The target is the AraC-like ligand binding domain protein of Burkholderia oklahomensis, possibly a single domain of it: MRAEYPREHVRYWRTPLLPDADFVTATYRDHAFAPHWHDAYTIPVIEAGAERYTCRGGAYVADTGSIPVINPGEIHTGSRAAEDGWRYRVSYVPVDFIHALADEIAGTPQPAPWFRLDVIHDADLAARLVVAHRLMEASGTTALRAAADRADHARLGADLAPAGGGASASRVAGGPPWGAIPPHGWLSG

The starting nanobody, numbered sequentially along the chain: QVQLVESGGGLVQTGGSLRLSCAASGRTSKIRSMGWFRQAPGKEREFVSSIKLSRDDTFYANSVKGRFTISRDNAKNTVYLQMNSLKAEDTAVYYCAASTSLSSMLEYEGIYDYWGQGTQVTVSS

A model of the two together, with the target as the first chain:
Amino acid sequence: MRAEYPREHVRYWRTPLLPDADFVTATYRDHAFAPHWHDAYTIPVIEAGAERYTCRGGAYVADTGSIPVINPGEIHTGSRAAEDGWRYRVSYVPVDFIHALADEIAGTPQPAPWFRLDVIHDADLAARLVVAHRLMEASGTTALRAAADRADHARLGADLAPAGGGASASRVAGGPPWGAIPPHGWLSG
Amino acid sequence: QVQLVESGGGLVQTGGSLRLSCAASGRTSKIRSMGWFRQAPGKEREFVSSIKLSRDDTFYANSVKGRFTISRDNAKNTVYLQMNSLKAEDTAVYYCAASTSLSSMLEYEGIYDYWGQGTQVTVSS
């Protein structure tokens, strides 16, 4: 028997609540990421298993419940660190969104936040990220949108059900507001 | 709205060359990568090549490395696929695709928001 492990699966999705961000829900085992980078803050949360990755000359392991944040432009890899692979959820968050958030929190213009390479171990934050991802990924289907429109029908006089879902891969969903929650960043360049 | 128009397909002998073009028009300012996929009869669509537009980083499927070259003309929002040393197994409909995704999962067709109608490439003996 070849597959004693969970099947590899990747869902790419978006939400109108964060229109410039991109999200991934994935299970990997044998797949390995060659060195790459993003024009975004990469905020993964490990739901099961463990991922090994390199970044800026260091090597790290992110296990279940951890958040291995990668800054924009940082070259990194990824492969399993547990025999069963890993399952995670990833937010790719635009730089201008994180900048605006940092300015708002500080009440004054800030330089671009830069997160330490250390894996963040904060079980409450990880759980909240997973819940937010699940709500956004699952909501915003045509049926969910239609139910929301029917509830508001008498007040708004509108009856519209937007379409959702993909043909061969993952469905695109929308839902309640969700923001990427970086740990309060280091406000150094 | 982004529209992608492929051109340059056709019939060519084994060992020959073709150059595909894909012109993008409309709201192109959010496009982060462009690339090519192909679908042979009876097969699933597969990744061929992509370019990340911010630094012109290029990516290739193993089956085409060394034979195909992706490039772009930034002034015209056009991406090219130079196909050399063509083989019978390169016969397919070639689709241009464009992505606004930050994920850089360039081999995964799900990140591509816009697709062209395809252009046929046929390689004969």
């Amino acid at each position: 028997m070849r597959a004693e492990y969970p099947r590899e699966h990747v869902r790419y999705w978006r939400t109108p609540l964060l229109p410039d961000a991109d999200f991934v829900t994935a299970t990997y085992r044998d797949h390995a990421f060659a060195p790459h980078w993003h024009d975004a803050y990469t905020i993964p949360v490990i739901e099961a298993g463990a991922e090994r990755y390199t970044c800026r000359g260091g090597a790290y392991v992110a296990d279940t419940g951890s958040i291995p944040v990668i800054n924009p432009g940082e070259i990194h890899t990824g492969s399993r660190a547990a025999e069963d692979g890993w399952r995670y959820r990833v937010s790719y968050v635009p730089v201008d969104f994180i900048h605006a958030l940092a300015d708002e929190i500080a009440g004054t213009p800030q330089p671009a936040p830069w997160f330490r390479l250390d894996v963040i171990h904060d079980a409450d934050l990880a759980a909240r990220l997973v819940v937010a991802h699940r709500l956004m990924e699952a909501s915003g289907t045509t049926a969910l949108r239609a139910a929301a429109d029917r509830a508001d029908h008498a007040r708004l006089g509108a009856d519209l059900a937007p379409a959702g879902g993909g043909a061969s891969a993952s469905r695109v969903a929308g839902g309640p507001p969700w923001g990427a929650i970086p740990p309060h960043g280091w406000l150094s360049g | 709205q982004v529209q992608l128009v492929e051109s340059g397909g056709g019939l060519v002998q084994t060992g020959g060359s073709l150059r595909l073009s894909c012109a993008a028009s409309g709201r192109t300012s959010k496009i982060r990568s462009m690339g090519w996929f192909r679908q042979a009869p009876g097969k699933e669509r597969e990744f061929v090549s992509s370019i990340k537009l911010s630094r012109d980083d290029t990516f290739y499927a193993n089956s085409v490395k060394g034979r195909f070259t992706i490039s772009r003309d930034n002034a015209k929002n056009t991406v090219y696929l130079q196909m050399n040393s063509l083989k019978a197994e390169d016969t397919a409909v070639y689709y241009c695709a464009a992505s606004t995704s930050l994920s850089s999962m360039l081999e995964y067709e799900g990140i591509y928001d816009y697709w062209g109608q395809g252009t046929q490439v046929t390689v004969s003996s």

All structures and effects on binding are computed estimates, presumably reasonable but not measured.

In the first round, K52M+S104G is predicted to be strongly damaging. In the parent sequence, CDR2 Lys52 rests against target Trp37 and hydrogen bonds to its backbone, while CDR3 Ser104 only grazes target Trp37 and His38. Methionine cannot donate that bond, which may matter, but the variant has no reliable placement to inspect.

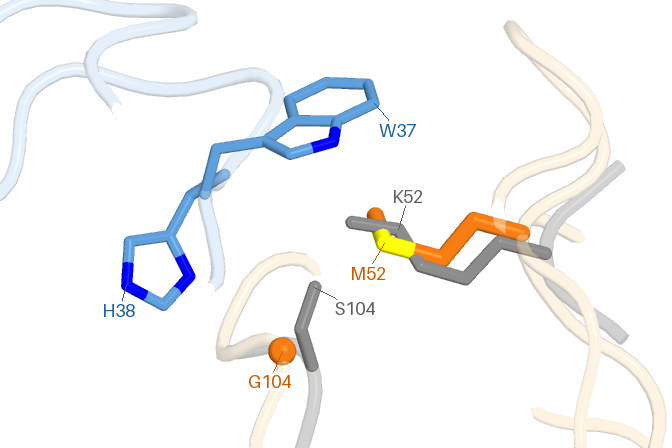
K52M+S104G near target Trp37 and His38, with old side chains gray, new ones orange and target residues blue. The close-ups each come from a single predicted structure, whose polar contacts are dashed; the text goes by what most predictions agree on, which may be fewer bonds.

L102N+D113H, both in CDR3, is predicted to be damaging. Binder Leu102 lies against target Asp39, Ala40, Tyr92 and Pro94, and binder Asp113 forms a salt bridge with target Arg14. The mutations give up a hydrophobic side chain and a negative charge, and either loss could explain why the model cannot dock the variant convincingly.

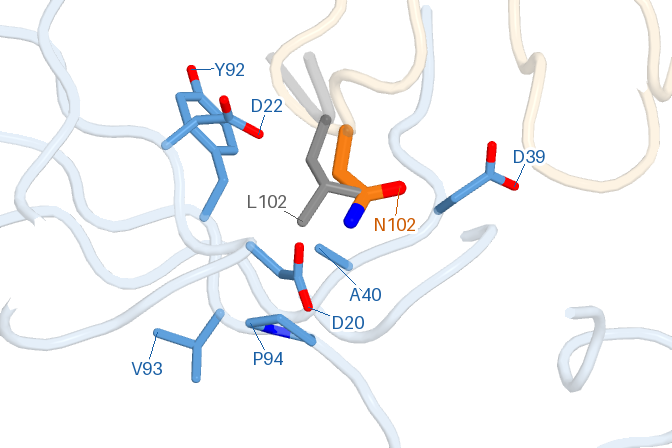
L102N among target Asp22, Asp39, Ala40, Tyr92 and Pro94.

The CDR3 pair Y108L+G110Q is predicted to be advantageous and enters the parent sequence. Binder Tyr108 lies on target Tyr12, whereas Leu108 only brushes it and Val10. In exchange, Gln110 covers Tyr12 and hydrogen bonds to its backbone, where glycine made little contact. An amide plausibly suits this strand's available backbone, although the binder also shifts and neither mutation is tested alone.

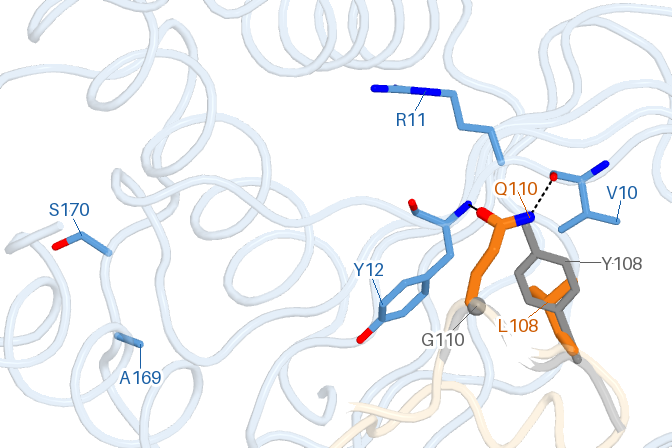
Y108L+G110Q beside target Val10, Arg11 and Tyr12.

The next round, K52M+S103I+M105L, yields a predicted advantage and is also carried forward. Binder Ile103 keeps serine's contacts with target Tyr12 and Tyr92 and adds Asp22, suggesting that nonpolar bulk suits these aromatic rings. As the binder repositions, residue 105 moves from target Val10 and Val24 to Phe33, and Met52 finds no stable partner. Binder Ser101 and residue 103 lose hydrogen bonds to target Tyr12 and His38, respectively, but Ser104 now bonds to His38 and the Trp37 backbone. K52M is evidently acceptable in this setting.

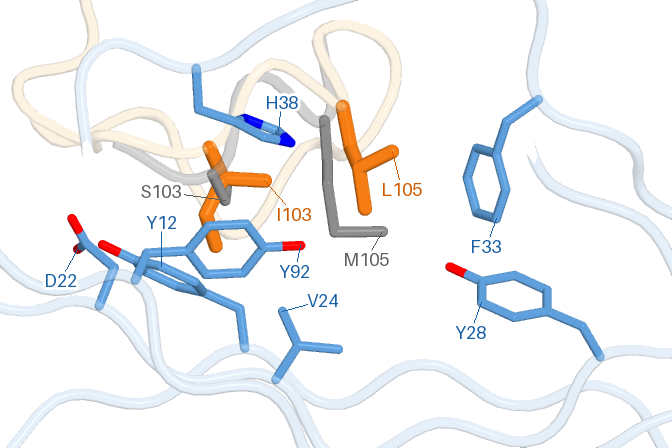
S103I+M105L with target Tyr12, Asp22, Val24, Phe33 and Tyr92.

Heavy damage is predicted for T100W+L102K+S104D in CDR3. Binder Trp100 leans on target Arg14 without threonine's hydrogen bond. Lys102 bonds to the target Asp20 backbone but gives up leucine's packing on Ala40, Tyr92 and Pro94. Asp104 touches target His36 in place of serine's bonds to Trp37 and His38. The new contacts apparently fail to repay these losses.

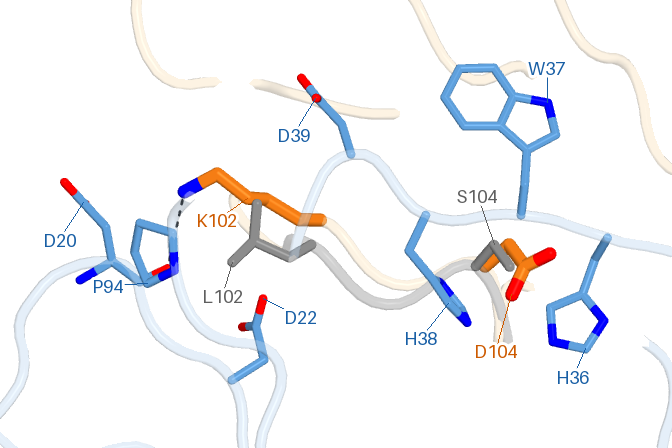
L102K+S104D near target Asp20, Asp22, His36, Trp37 and His38.

S101Y+L102S is expected to be very damaging. Binder Ser101 sits against target Tyr12, where a ring may not fit, and serine at 102 is probably too small and polar to replace leucine. With no dependable model of the complex, both explanations remain tentative.

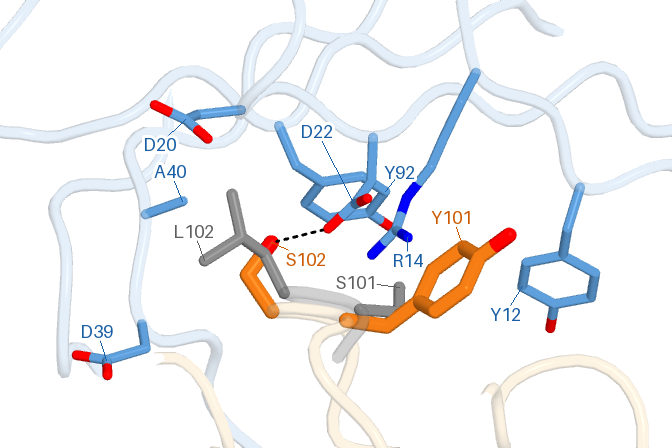
S101Y+L102S near target Tyr12, Asp22, Ala40 and Tyr92.

For R55L+L105F, the prediction is damaging. In CDR2, Leu55 retains arginine's contact with target Trp37 and adds His184. Binder Phe105 keeps target Phe33 and adds His38, and Ser101 regains its bond to target Tyr12. These gains leave the decline unexplained.

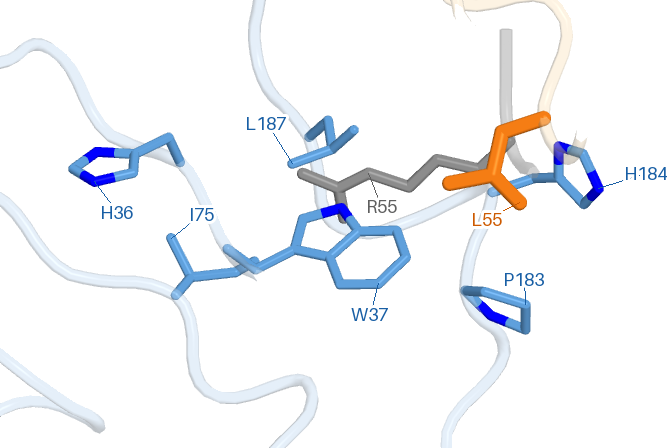
R55L beside target Trp37 and His184.

S101E+I111L is predicted to do severe damage. Both original CDR3 residues rest on target Tyr12. Glutamate could crowd that ring or be repelled by nearby target Asp22, and leucine branches differently from isoleucine, but the variant's position is too uncertain to distinguish these possibilities.

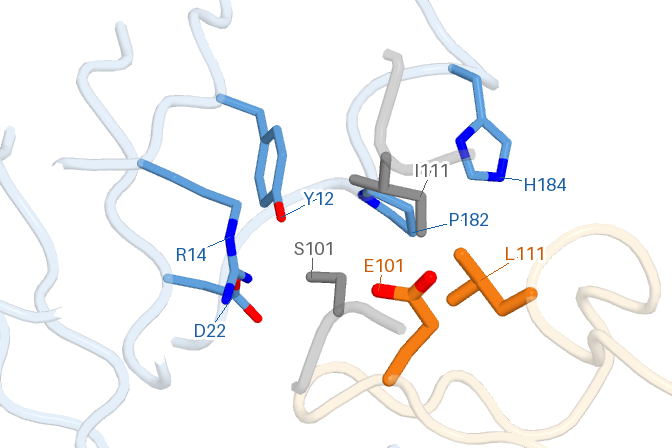
S101E+I111L around target Tyr12, Arg14 and Asp22.

The CDR3 combination S104N+E107M+I111T is predicted to be highly damaging. It alters the serine bonded to target Trp37 and His38, a glutamate that grazes target His31, and the isoleucine on target Tyr12. No credible docking emerges, though extra bulk at 104 or less nonpolar surface at 111 could be responsible.

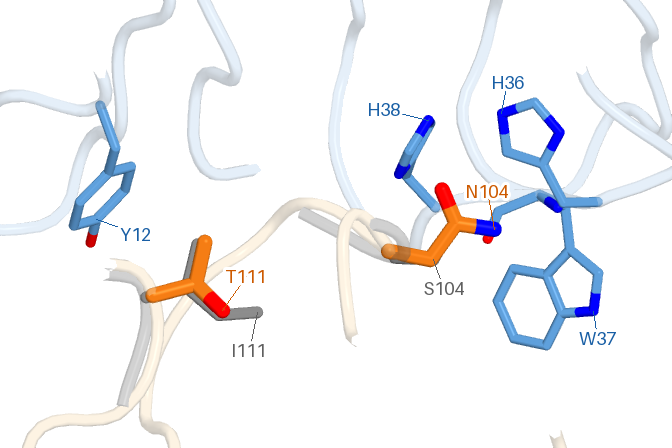
S104N+I111T, overlaid on the parent's pose, with target Tyr12, Trp37 and His38.

K30N+R55V comes out as damaging in the prediction. CDR1 Asn30 loses lysine's salt bridge to target Asp20, and the short Val55 scarcely reaches target Trp37. Binder Met52 settles onto Trp37 and Ser101 bonds to target Tyr12, apparently without offsetting the lost charge and reach.

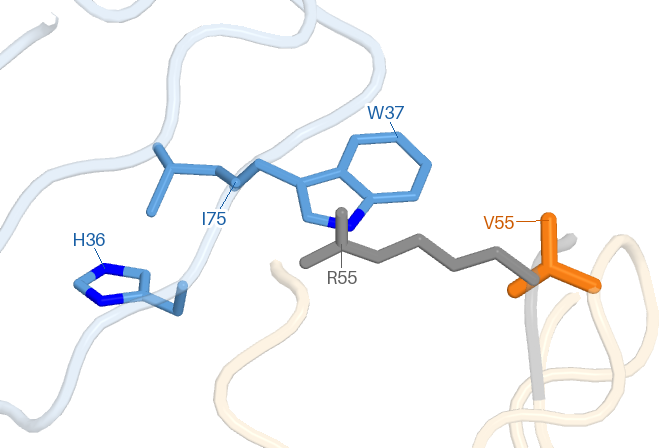
R55V near target His36, Trp37 and Ile75.

The model predicts R55E+I103V to be damaging. Binder Glu55 still lies on target Trp37, but lacks the positive charge that can favor an aromatic face. The smaller Val103 stays on target Tyr12 and Tyr92 while exchanging Asp22 for Val24. Binder Ser104 loses a hydrogen bond to target His38 as Ser101 gains one to Tyr12, so no single cause stands out.

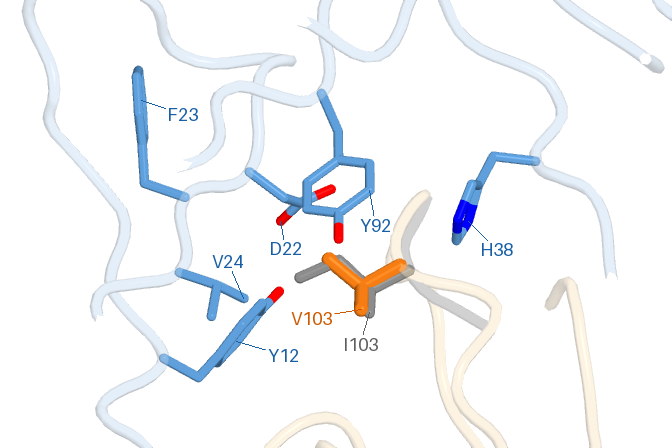
I103V among target Tyr12, Asp22, Val24 and Tyr92.

A large damaging effect is predicted for R32F+D113T. CDR1 Phe32 lies against target Asp39, which arginine only brushed, but offers it no complementary charge. Binder Thr113 loses the salt bridge to target Arg14, a plausible major cost, and Leu102 leaves target Tyr92. New contacts from binder Met52 and Asp57 to target Trp37, and from Leu102 to the Asp39 backbone, do not appear to compensate.

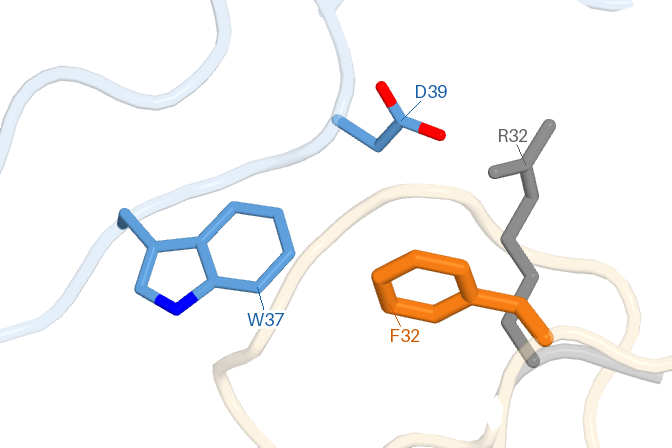
R32F beside target Trp37 and Asp39.

L102W+D113P is predicted to be severely damaging. Binder Trp102 preserves leucine's contacts and adds target Asp20, His38 and Asp39, while Ser104 trades a backbone bond to His38 for contact with His36. Binder Pro113 cannot pair with target Arg14. That loss recurs from the previous round and may be the cause, although strain from either new residue is possible.

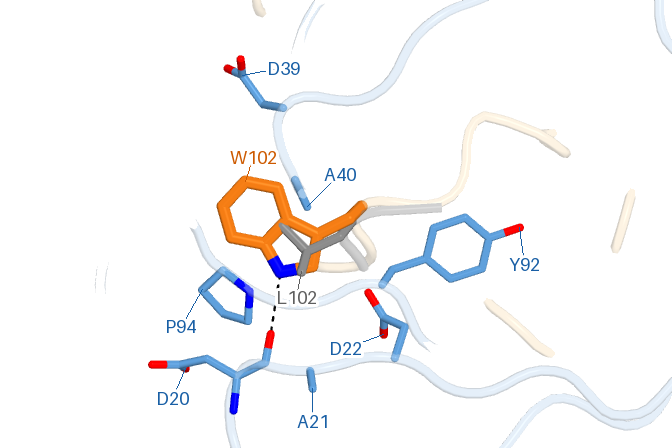
L102W among target Asp20, Asp22, Asp39, Ala40, Tyr92 and Pro94.

S104G+E107Y is predicted to be tolerated, with essentially no change, and the parent sequence stays. Binder Gly104 keeps only the backbone bond to target His38, while Tyr107 packs against and hydrogen bonds to target His31, which glutamate hardly reached. Binder Met52 and Asp57 engage target Trp37, and Leu102 bonds to the Asp39 backbone. Gains and losses seem to balance.

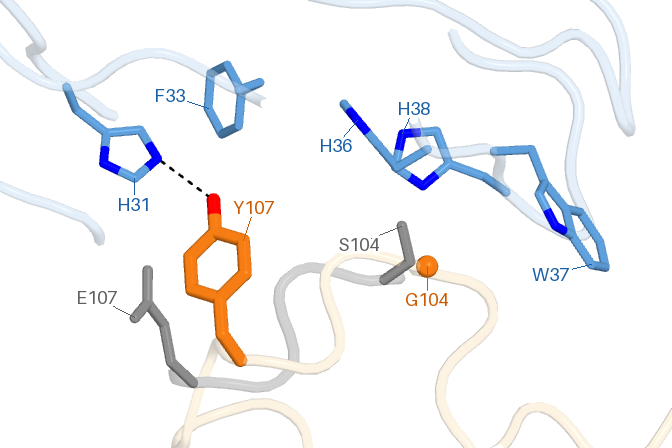
S104G+E107Y with target His31, Trp37 and His38.

D57S+S104G is predicted to be advantageous and is adopted. CDR2 Ser57 sits against target Trp37, which aspartate only skimmed, and Met52 joins it. Gly104 again keeps its backbone bond to target His38, while Leu102 packs on Asp39 and bonds to it backbone to backbone. Comparison with the previous round suggests that a small neutral residue at 57 helps, although position 107 also differs. K52M and S104G, very damaging together at the outset, now coexist, so their effect seems to depend on context.

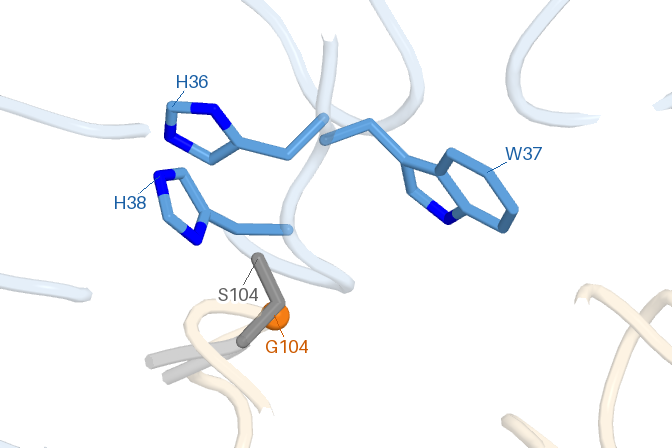
S104G beside target His36, Trp37 and His38.

The best design carries K52M+D57S+S103I+S104G+M105L+Y108L+G110Q, has a confidently modelled interface and is predicted to be far better than the start: QVQLVESGGGLVQTGGSLRLSCAASGRTSKIRSMGWFRQAPGKEREFVSSIMLSRDSTFYANSVKGRFTISRDNAKNTVYLQMNSLKAEDTAVYYCAASTSLIGLLELEQIYDYWGQGTQVTVSS

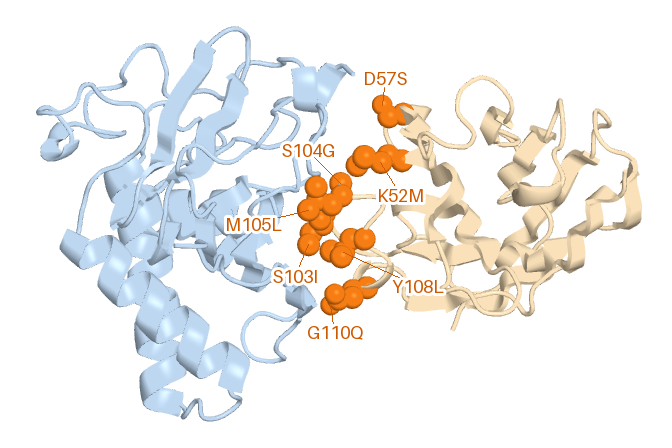
The final complex, with the target pale blue, the binder pale orange and side chains that differ from the start as orange spheres.

The predictions favor an interface carried mainly by CDR3, with the caveat that no mutation is tested singly. Binder Leu102 fills the site formed by target Asp39, Ala40, Tyr92 and Pro94, with backbone bonds to Asp22 and Asp39. Target Tyr12 is best surrounded by a small Ser101, nonpolar Ile103 and Ile111, and the amide of Gln110, with Leu108 on neighboring Val10. Glycine or serine at binder position 104 bonds to target His38, and Leu105 covers target Phe33.

Around this core, the favored design pairs Asp113 and Thr100 with target Arg14, sets Arg32 against target Asp39, and gathers Met52, Arg55 and Ser57 on target Trp37. The predictions argue against removing the charge at 113, replacing Leu102, Ile111 or Arg55, and enlarging positions 101 or 104, since every variant that does so fares worse, even when it adds contacts.